Antibody Fv designs against a death-on-curing family toxin

The target is a type II toxin-antitoxin system toxin of the death-on-curing family, from Candidatus Roizmanbacteria; the sequence may cover just one domain. The site is made up of helices and neighbouring loops.

Target: MGKPFRILQTNKKEIVVINLSLEQILLIHEDQINSYGGSHGLQDVALFESAVYRSHATFGGIDLYPSIYEKAGALVHSLLLNHPFVDGNKRTAMASMLVFLEINGYLFSATQKELVKTALSIENKKWNIKQISLWLQKHSKKIRR

Starting heavy and light chains: VH: QVQLVQSGAEVKKPGSSVKVSCKASGGTLSAYGVSWVRQAPGQGLEWMGWIVPISGQKNYAQKFQGRVIITADESSNTAYMELNSLKSEDTAVYYCAKKFTKLIIRPGSITFRYEVIWGQGTMVTVSS VL: DIVLTQTPLSLPVSLGDQASISCRSSQSVSKYLLSDSAHWYLQKPGQSPKLLIYKSSYRASGVPDRFSGSGSGTDFTLKISRVEAEDLGVYFCSQTDSSNIITFGAGTKLELK

A model of the two together, with the target as the first chain:
Amino acid sequence: MGKPFRILQTNKKEIVVINLSLEQILLIHEDQINSYGGSHGLQDVALFESAVYRSHATFGGIDLYPSIYEKAGALVHSLLLNHPFVDGNKRTAMASMLVFLEINGYLFSATQKELVKTALSIENKKWNIKQISLWLQKHSKKIRR
Amino acid sequence: QVQLVQSGAEVKKPGSSVKVSCKASGGTLSAYGVSWVRQAPGQGLEWMGWIVPISGQKNYAQKFQGRVIITADESSNTAYMELNSLKSEDTAVYYCAKKFTKLIIRPGSITFRYEVIWGQGTMVTVSS
Amino acid sequence: DIVLTQTPLSLPVSLGDQASISCRSSQSVSKYLLSDSAHWYLQKPGQSPKLLIYKSSYRASGVPDRFSGSGSGTDFTLKISRVEAEDLGVYFCSQTDSSNIITFGAGTKLELK
Repeated sequence: MGKPFRILQTNKKEIVVINLSLEQILLIHEDQINSYGGSHGLQDVALFESAVYRSHATFGGIDLYPSIYEKAGALVHSLLLNHPFVDGNKRTAMASMLVFLEINGYLFSATQKELVKTALSIENKKWNIKQISLWLQKHSKKIRR
Repeated sequence: QVQLVQSGAEVKKPGSSVKVSCKASGGTLSAYGVSWVRQAPGQGLEWMGWIVPISGQKNYAQKFQGRVIITADESSNTAYMELNSLKSEDTAVYYCAKKFTKLIIRPGSITFRYEVIWGQGTMVTVSS
Repeated sequence: DIVLTQTPLSLPVSLGDQASISCRSSQSVSKYLLSDSAHWYLQKPGQSPKLLIYKSSYRASGVPDRFSGSGSGTDFTLKISRVEAEDLGVYFCSQTDSSNIITFGAGTKLELK
């Protein structure tokens, strides 16, 4: 398959969600450790796989997290709560969420202070996936190509 | 493009210390690790240690533990390697190297690029 | 402590030959680290090392496609499909462990017969 054609059409059933692979999230983790320090390593493979695939979940063939913002919310929530890495779980979860939005054509904007506060709120179970989704929607806009 | 420029060659007596500098230009040193690697004449590459300048996290190779001090100064964009109690066996070219991963994000795709930039090397000669 | 064993230590070739260099690790790096693999460098006389292959099989920017890497676990291979004069020099493999400790192989000198 060649380069993906840009999704400029307004027909939503032609929009393809691009999910991060296990490998891509591991590369994001490696980048966070190399950039900011900590130890490399995945301490629980099953929790990692579960967290990554949560946003893909279906029931009766229907997405449990149908919007891009709900999928991003499920991804970050599960990575933070499952804590699958030796180090850098918070950074990796937040970065993965942001990368997921960007590859799906959404530009996210928030201050570093807001990002830290939100990560703590999710980790302390003060925010559920719906609340994360609404926060992401508030801070994002769709990129027209 | 980031470049790493190292301090000049040095001649030292046994028992003394040397401090080699590695200054980044065309970019910042602060993120991504900086390694120090040496190469004795006619020999292979020997990793000495690593620092992440923004966090200050560092590790040393076991062989150099207790003799090497690796530091970074973000304000001058410079990393340093100090080797104490020099012996003739420490005669080598000393390199700094910076490695990092670049994320390239486009609509519909993500690509990772791994890069390593090396300094030009600093010859340190230890002779009586 | 990871030990990397390169073979051969010297590889005489004619231009246009295929070349193959082996790197064996004393320990299997975790399969769950994407960087749990060998990196390959070329050092030409009087120059700093240059990255050729990272994570066993990915070519660094600007590296010709005649270079390929493969392997996993403890056994890694660098291949050059057609050796050119600019490929002569010393090839090093390296690995990084989970604590960012780096080990280099002893090197393989690629030289003309």

Numbering is sequential along each chain rather than by an antibody scheme, and residues not labelled heavy or light belong to the target. All structures and binding outcomes here are computed, not measured. The starting design, which serves as the current lead, has no reliable pose, so its residues have no assignable contacts.

The first mutant combines heavy S55D in CDR-H2 with light Y32E in CDR-L1, adding two acidic side chains. Following these edits, the binder is predicted to bind less tightly. Its placement remains uncertain, so contacts offer no explanation.

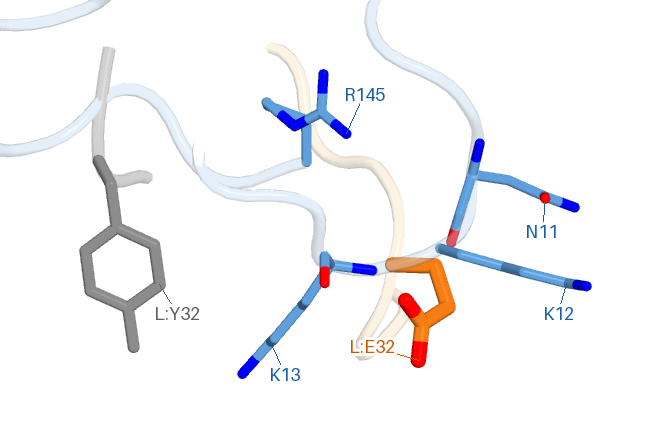
Light Y32E with target Asn11, Lys12, Lys13 and Arg145, the old binder laid onto the new pose; close-ups show old side chains in gray, new ones in orange and target residues in blue. Only one of the repeated predictions is pictured each time, with dashes for its possible hydrogen bonds; the text follows the consensus of the predictions, so the two can differ.

Heavy I105K and S109F put a charge and an aromatic ring into CDR-H3. In their presence, modelled binding appears diminished. Again there is no dependable pose to interpret.

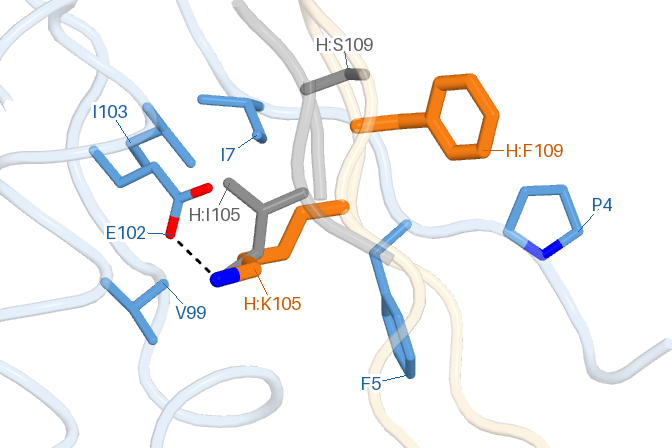
Heavy I105K and S109F with target Phe5, Ile7, Val99, Glu102 and Ile103.

Heavy Y32E swaps a ring for an acid in CDR-H1, and light S98P stiffens CDR-L3. The predicted effect on binding is negative. The Fv still has no settled position on the target.

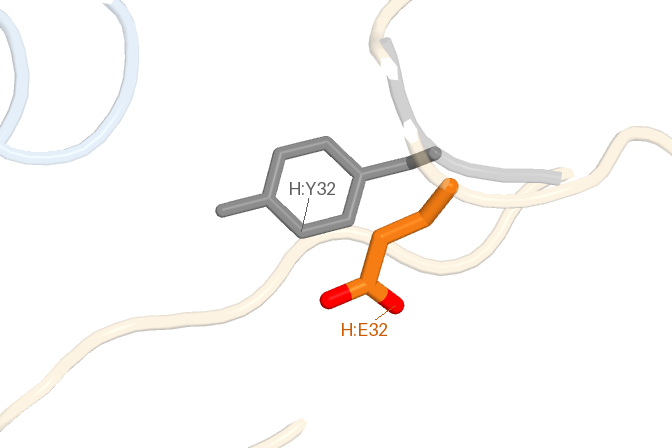
Heavy Y32E, the old binder laid onto the new pose, with no target residue near enough to draw.

Heavy T101R and Y114K add two basic side chains to CDR-H3. Following these edits, the binder is expected to bind less tightly. No trustworthy pose emerges to show why.

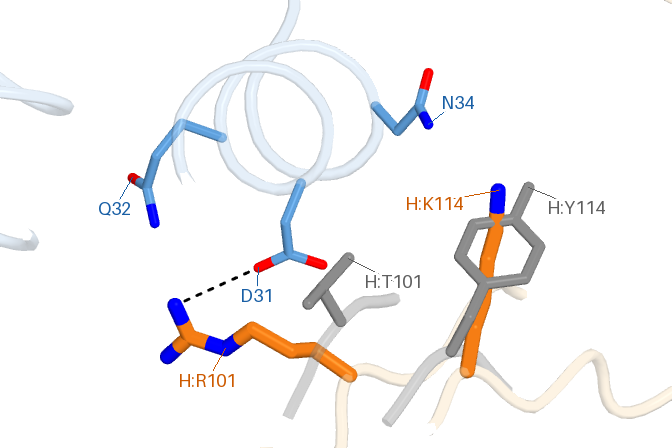
Heavy T101R and Y114K with target Asp31, Gln32 and Asn34, the old binder laid onto the new pose.

Heavy T101I and L103I place two isoleucines in CDR-H3. In their presence, predicted binding appears greatly enhanced, and this mutant becomes the current lead. It has a defined pose: heavy Ile101 lies against Leu27, Glu30 and Asp31, with its backbone hydrogen-bonded to Asp31, while heavy Ile103 grazes Ile28. Branched nonpolar side chains plausibly suit this helix face and may steady the loop, though the credit cannot be divided between the edits.

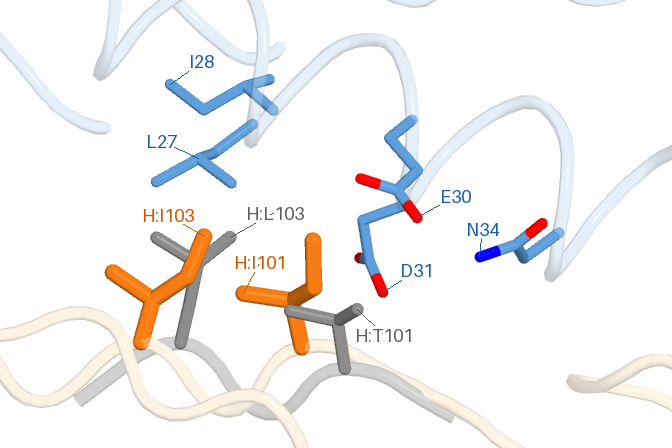
Heavy T101I and L103I with target Leu27, Ile28, Glu30, Asp31 and Asn34.

The next mutant carries heavy S109T and light N100H. Heavy Ser109 only brushes Ile103, and light Asn100, in CDR-L3, hydrogen-bonds to His40. The computed effect on binding is about neutral, so the lead stays. The threonine is as peripheral as the serine. The histidine rests against Ile33 and His40 and hydrogen-bonds to the Gly38 backbone, which may compensate for the bond it gives up.

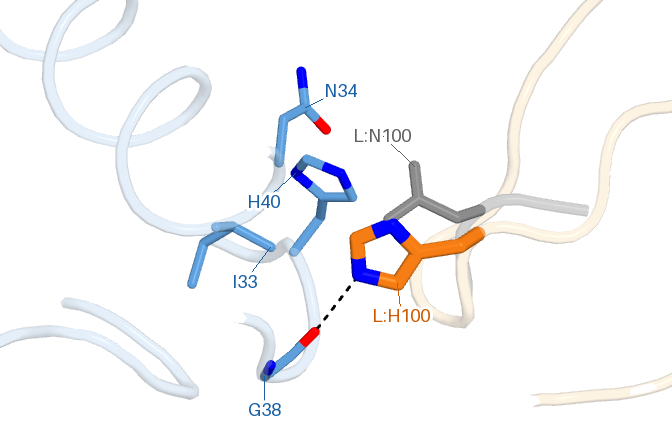
Light N100H with target Ile33, Asn34, Gly38 and His40.

Heavy F100L and F112Y alter two rings in CDR-H3. Heavy Phe100 hardly reaches Asp31, whereas heavy Phe112 covers Gln24, Leu27 and Ile28. Following these edits, the binder is predicted to bind far less tightly. The pose becomes unreliable. A hydroxyl may sit poorly on that largely nonpolar patch, or heavy Phe100 may be needed to support the loop.

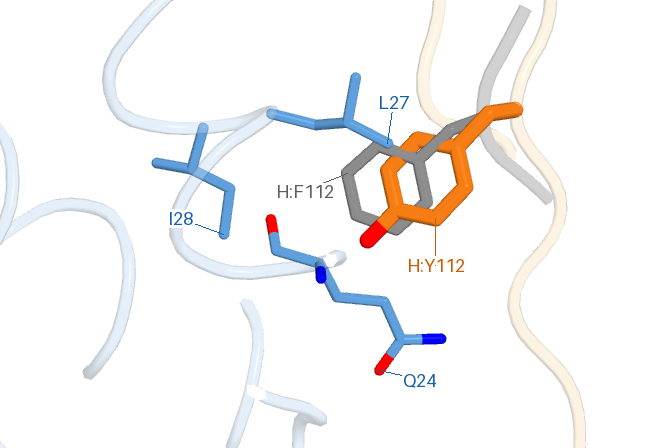
Heavy F112Y with target Gln24, Leu27 and Ile28.

Light S98R and N100L change two CDR-L3 residues that engage His40. Light Ser98 sits against it with a backbone-to-backbone hydrogen bond, and light Asn100 also hydrogen-bonds to it. In the presence of these edits, modelled binding appears sharply diminished. No dependable pose survives. Leucine has no side-chain hydrogen-bonding group and arginine brings bulk and charge, so either could unsettle this contact.

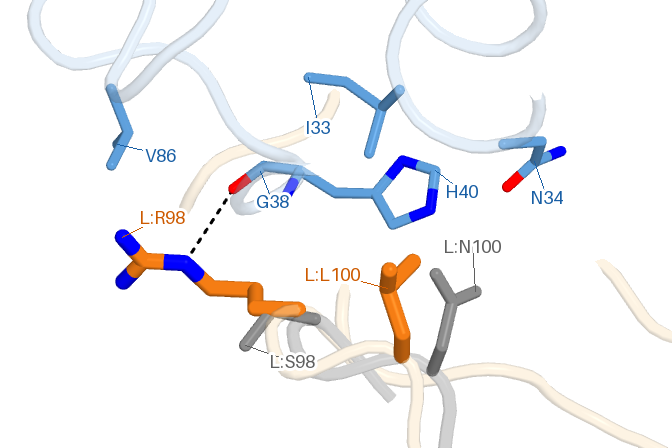
Light S98R and N100L with target Ile33, Asn34, Gly38, His40 and Val86.

Heavy P107I is paired with light L34P. Heavy Pro107, in CDR-H3, makes no consistent contact, and light Leu34, in CDR-L1, leans on Leu26 and Glu30. The predicted effect on binding is positive, and both edits enter the current lead. Heavy Ile107 reaches Gly105, Ile143 and Arg145, while light Pro34 meets His40 in place of the helix. The gain may come from extra nonpolar packing, a reshaped CDR-L1, or both.

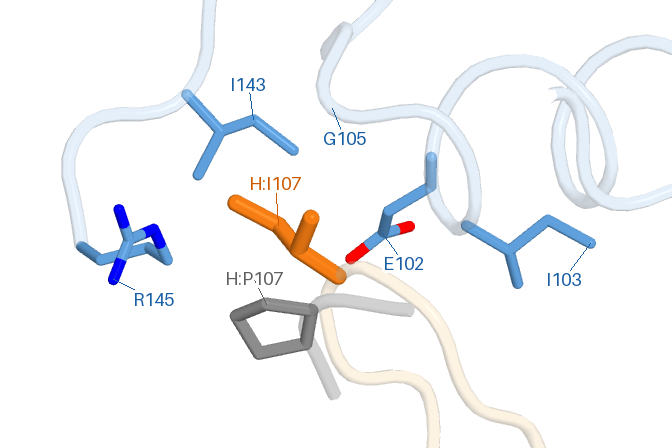
Heavy P107I with target Glu102, Ile103, Gly105, Ile143 and Arg145.

Heavy I107Y replaces that isoleucine on Gly105, Ile143 and Arg145, and light D97Y replaces a CDR-L3 aspartate that skims His40. Following these edits, the binder is expected to bind much less tightly. Heavy Tyr107 keeps only Arg145, and light Tyr97 stays marginal. Backbone hydrogen bonds from heavy Gly33 to Asn34 and from heavy Gly108 to Ile103 disappear, as does the packing of heavy Val52 on Gly37. Such scattered losses suggest that the added bulk shifts the Fv.

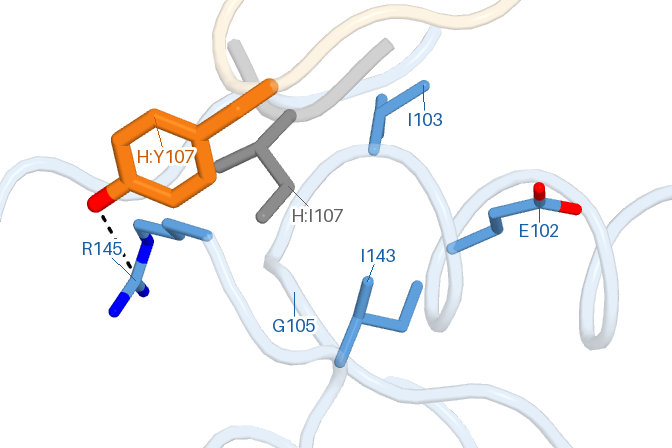
Heavy I107Y with target Glu102, Ile103, Gly105, Ile143 and Arg145.

Heavy R106F comes with light L33E. Heavy Arg106, in CDR-H3, just touches Ile103, and light Leu33, in CDR-L1, packs against His40. In the presence of these edits, computed binding appears diminished. The phenylalanine gains no real contact, the glutamate only grazes His40 and Gly41, and heavy Val52 leaves Gly37. Weaker nonpolar packing on this target loop is a possible cause.

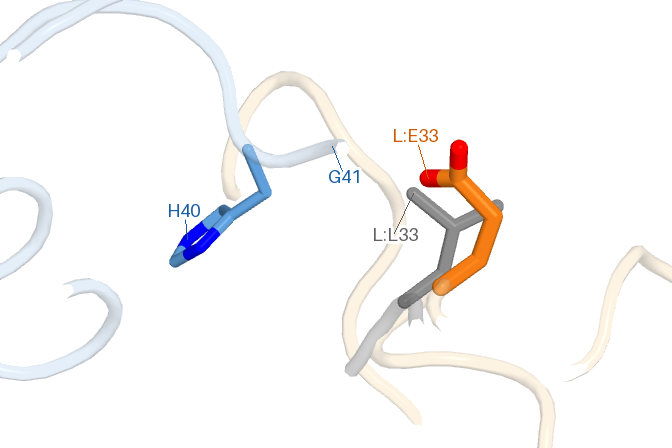
Light L33E with target His40 and Gly41.

Heavy F112I changes the ring over Gln24, Leu27 and Ile28, while light Y58N changes a CDR-L2 tyrosine hydrogen-bonded to Glu23. The predicted effect on binding is negative. The isoleucine keeps the same partners, but the shorter asparagine has no lasting contact, and heavy Val52 again loses Gly37. The missing hydrogen bond may matter, as may the smaller surface at heavy 112.

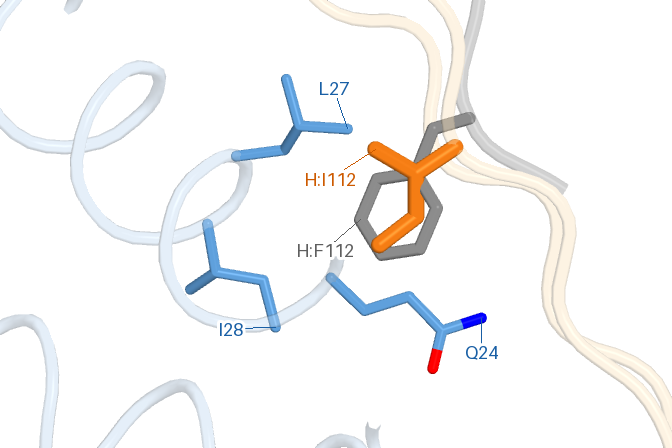
Heavy F112I with target Gln24, Leu27 and Ile28.

Heavy I101L and light L33I exchange isomers. Heavy Ile101 contacts Leu27, Glu30 and Asp31, and light Leu33 contacts His40. Following these edits, the binder is predicted to bind less tightly. Heavy Leu101 keeps Leu27 and Asp31, backbone bond included, but loses Glu30, against which heavy Tyr114 now packs. Light Ile33 merely brushes Gly41. With hydrophobicity nearly unchanged, side-chain shape is the likely cause.

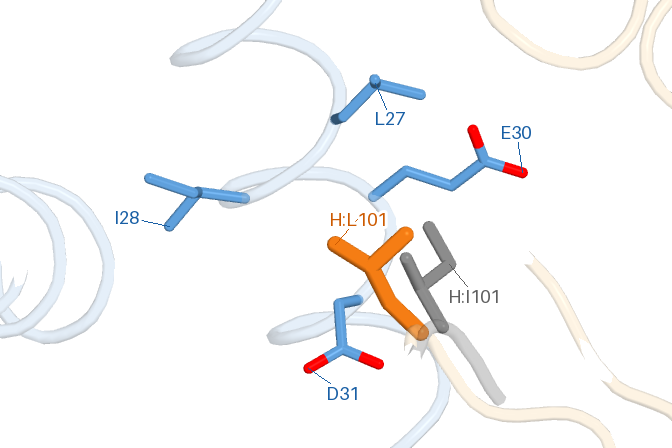
Heavy I101L with target Leu27, Ile28, Glu30 and Asp31.

Heavy Y32N is combined with heavy I110F. Heavy Tyr32 makes glancing contact with Asn34 and Ser35, and heavy Ile110, in CDR-H3, rests on Ile103. In the presence of these edits, predicted binding appears strongly enhanced, and the mutant becomes the current lead. Heavy Asn32 hydrogen-bonds to Ser35, and heavy Phe110 spans Gln24, Leu27, Ile28 and Val99. Heavy Ile103 now packs on Ile28, while heavy Phe112 gives up Gln24 and Ile28, and heavy Ile101 loses its backbone bond to Asp31. A ring bridging two helices and a new polar contact together seem to outweigh those losses.

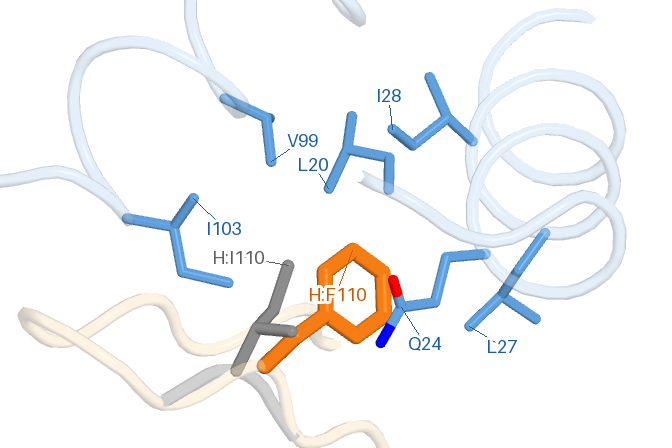
Heavy I110F with target Leu20, Gln24, Leu27, Ile28, Val99 and Ile103.

Light L33I is next paired with light S98L. In this lead, light Leu33 only skims Gly41, while light Ser98 retains its packing and backbone bond with His40. The modelled effect on binding is about neutral, and the lead is unchanged. Both replacements reproduce the old contacts, and heavy Ile103 picks up Asp31. The bond at light 98 uses the main chain, which probably explains why leucine can stand in.

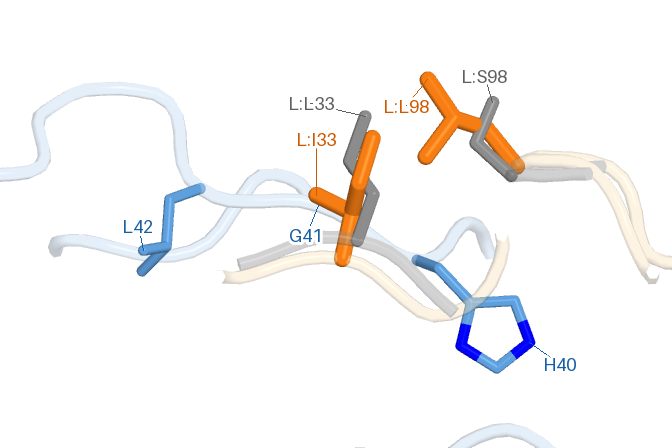
Light L33I and S98L with target His40, Gly41 and Leu42.

Heavy F112L accompanies light Y32D. Heavy Phe112 now rests on Leu27 alone, while light Tyr32 lies against Leu26, Leu42 and Val45 and hydrogen-bonds to Glu49. Following these edits, the binder is expected to bind far less tightly. The leucine keeps Leu27. The aspartate contacts Gly41 and bonds to the backbone of Gly41 and Leu42, but abandons the tyrosine's packing and its bond to Glu49, and light Pro34 comes off His40. A short acid is probably a poor match for a nonpolar patch bordered by glutamate.

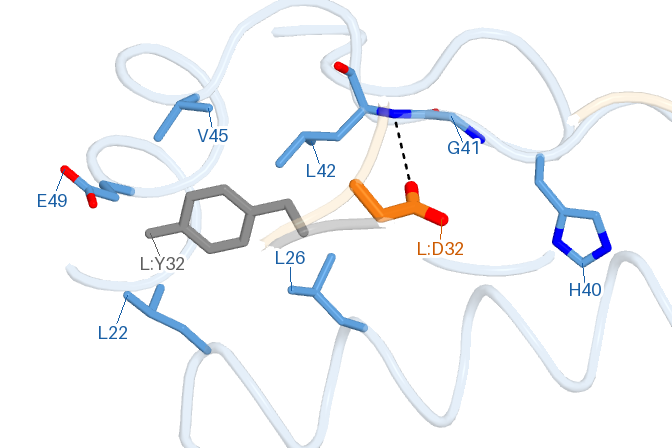
Light Y32D with target Leu22, Leu26, His40, Gly41, Leu42, Val45 and Glu49.

Heavy F112N and light Y32Q put amides in place of the same rings, the first on Leu27 and the second on Leu26, Leu42, Val45 and Glu49. In their presence, computed binding appears diminished. The asparagine still meets Leu27, but the glutamine scarcely reaches Gly41 and Leu42, and light Pro34 again loses His40. An uncharged replacement also fails to cover the patch, suggesting that the tyrosine ring matters, although heavy 112 changes too.

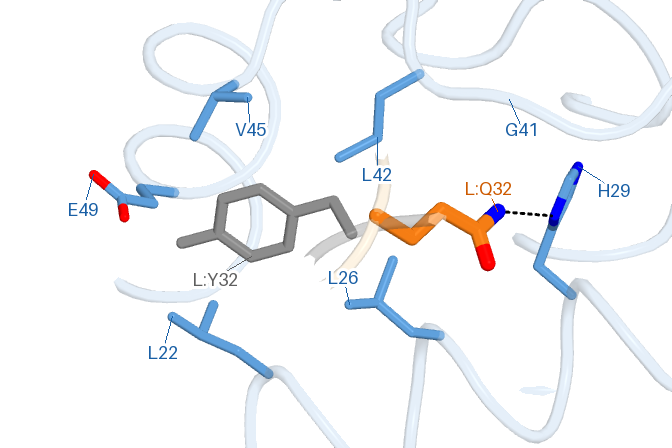
Light Y32Q with target Leu22, Leu26, Gly41, Leu42, Val45 and Glu49.

The best design overall carries heavy Y32N, T101I, L103I, P107I and I110F with light L34P. It has a confidently modelled interface and is predicted to bind far more tightly than the start.

Final heavy and light chains: VH: QVQLVQSGAEVKKPGSSVKVSCKASGGTLSANGVSWVRQAPGQGLEWMGWIVPISGQKNYAQKFQGRVIITADESSNTAYMELNSLKSEDTAVYYCAKKFIKIIIRIGSFTFRYEVIWGQGTMVTVSS VL: DIVLTQTPLSLPVSLGDQASISCRSSQSVSKYLPSDSAHWYLQKPGQSPKLLIYKSSYRASGVPDRFSGSGSGTDFTLKISRVEAEDLGVYFCSQTDSSNIITFGAGTKLELK

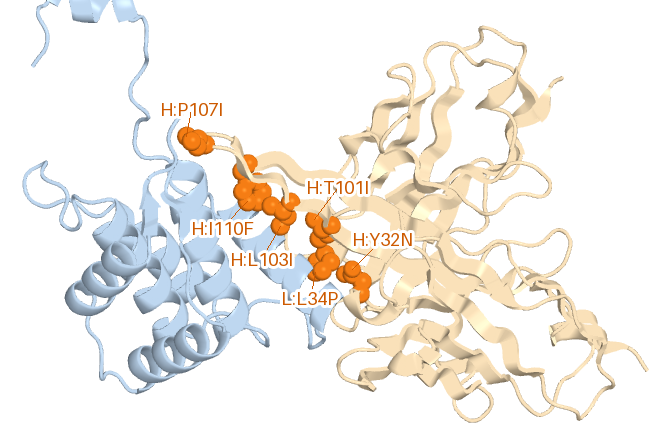
The whole final complex, with the target pale blue, the binder pale orange and side chains that differ from the start as orange spheres.

The predictions favor a hydrophobic CDR-H3 laid across the target's helices. Isoleucines at heavy 101 and 103 and phenylalanines at heavy 110 and 112 gather around Leu27, with heavy 110 reaching across to Val99. Heavy Ile105 covers Val99, Glu102 and Ile103, and heavy Ile107 extends to Gly105 and Ile143. Nearby, heavy Val52 and Ile54 pack on Tyr36. On the light chain, the favored residues are tyrosine at 32, with its ring on Leu26, Leu42 and Val45 and a hydrogen bond to Glu49, and proline at 34 against His40.

Polar partners complete the modelled interface: heavy Asn32 for Ser35, heavy Gln57 for the Gly38 backbone, heavy Tyr114 and a light Lys55 salt bridge for Glu30, and a hydrogen-bonding side chain, asparagine or histidine, at light 100. Backbone bonds from heavy Gly33, heavy Gly108 and light 98 are worth preserving, though light 98 accepts leucine as well as serine.

The predictions disfavor trading light Tyr32 for a smaller polar residue, replacing heavy Phe112, using leucine at heavy 101, adding tyrosines at heavy 107 and light 97, and combining arginine at light 98 with leucine at light 100. Every mutant carries two edits, so these preferences are inferred from pairs and none is established for a single position.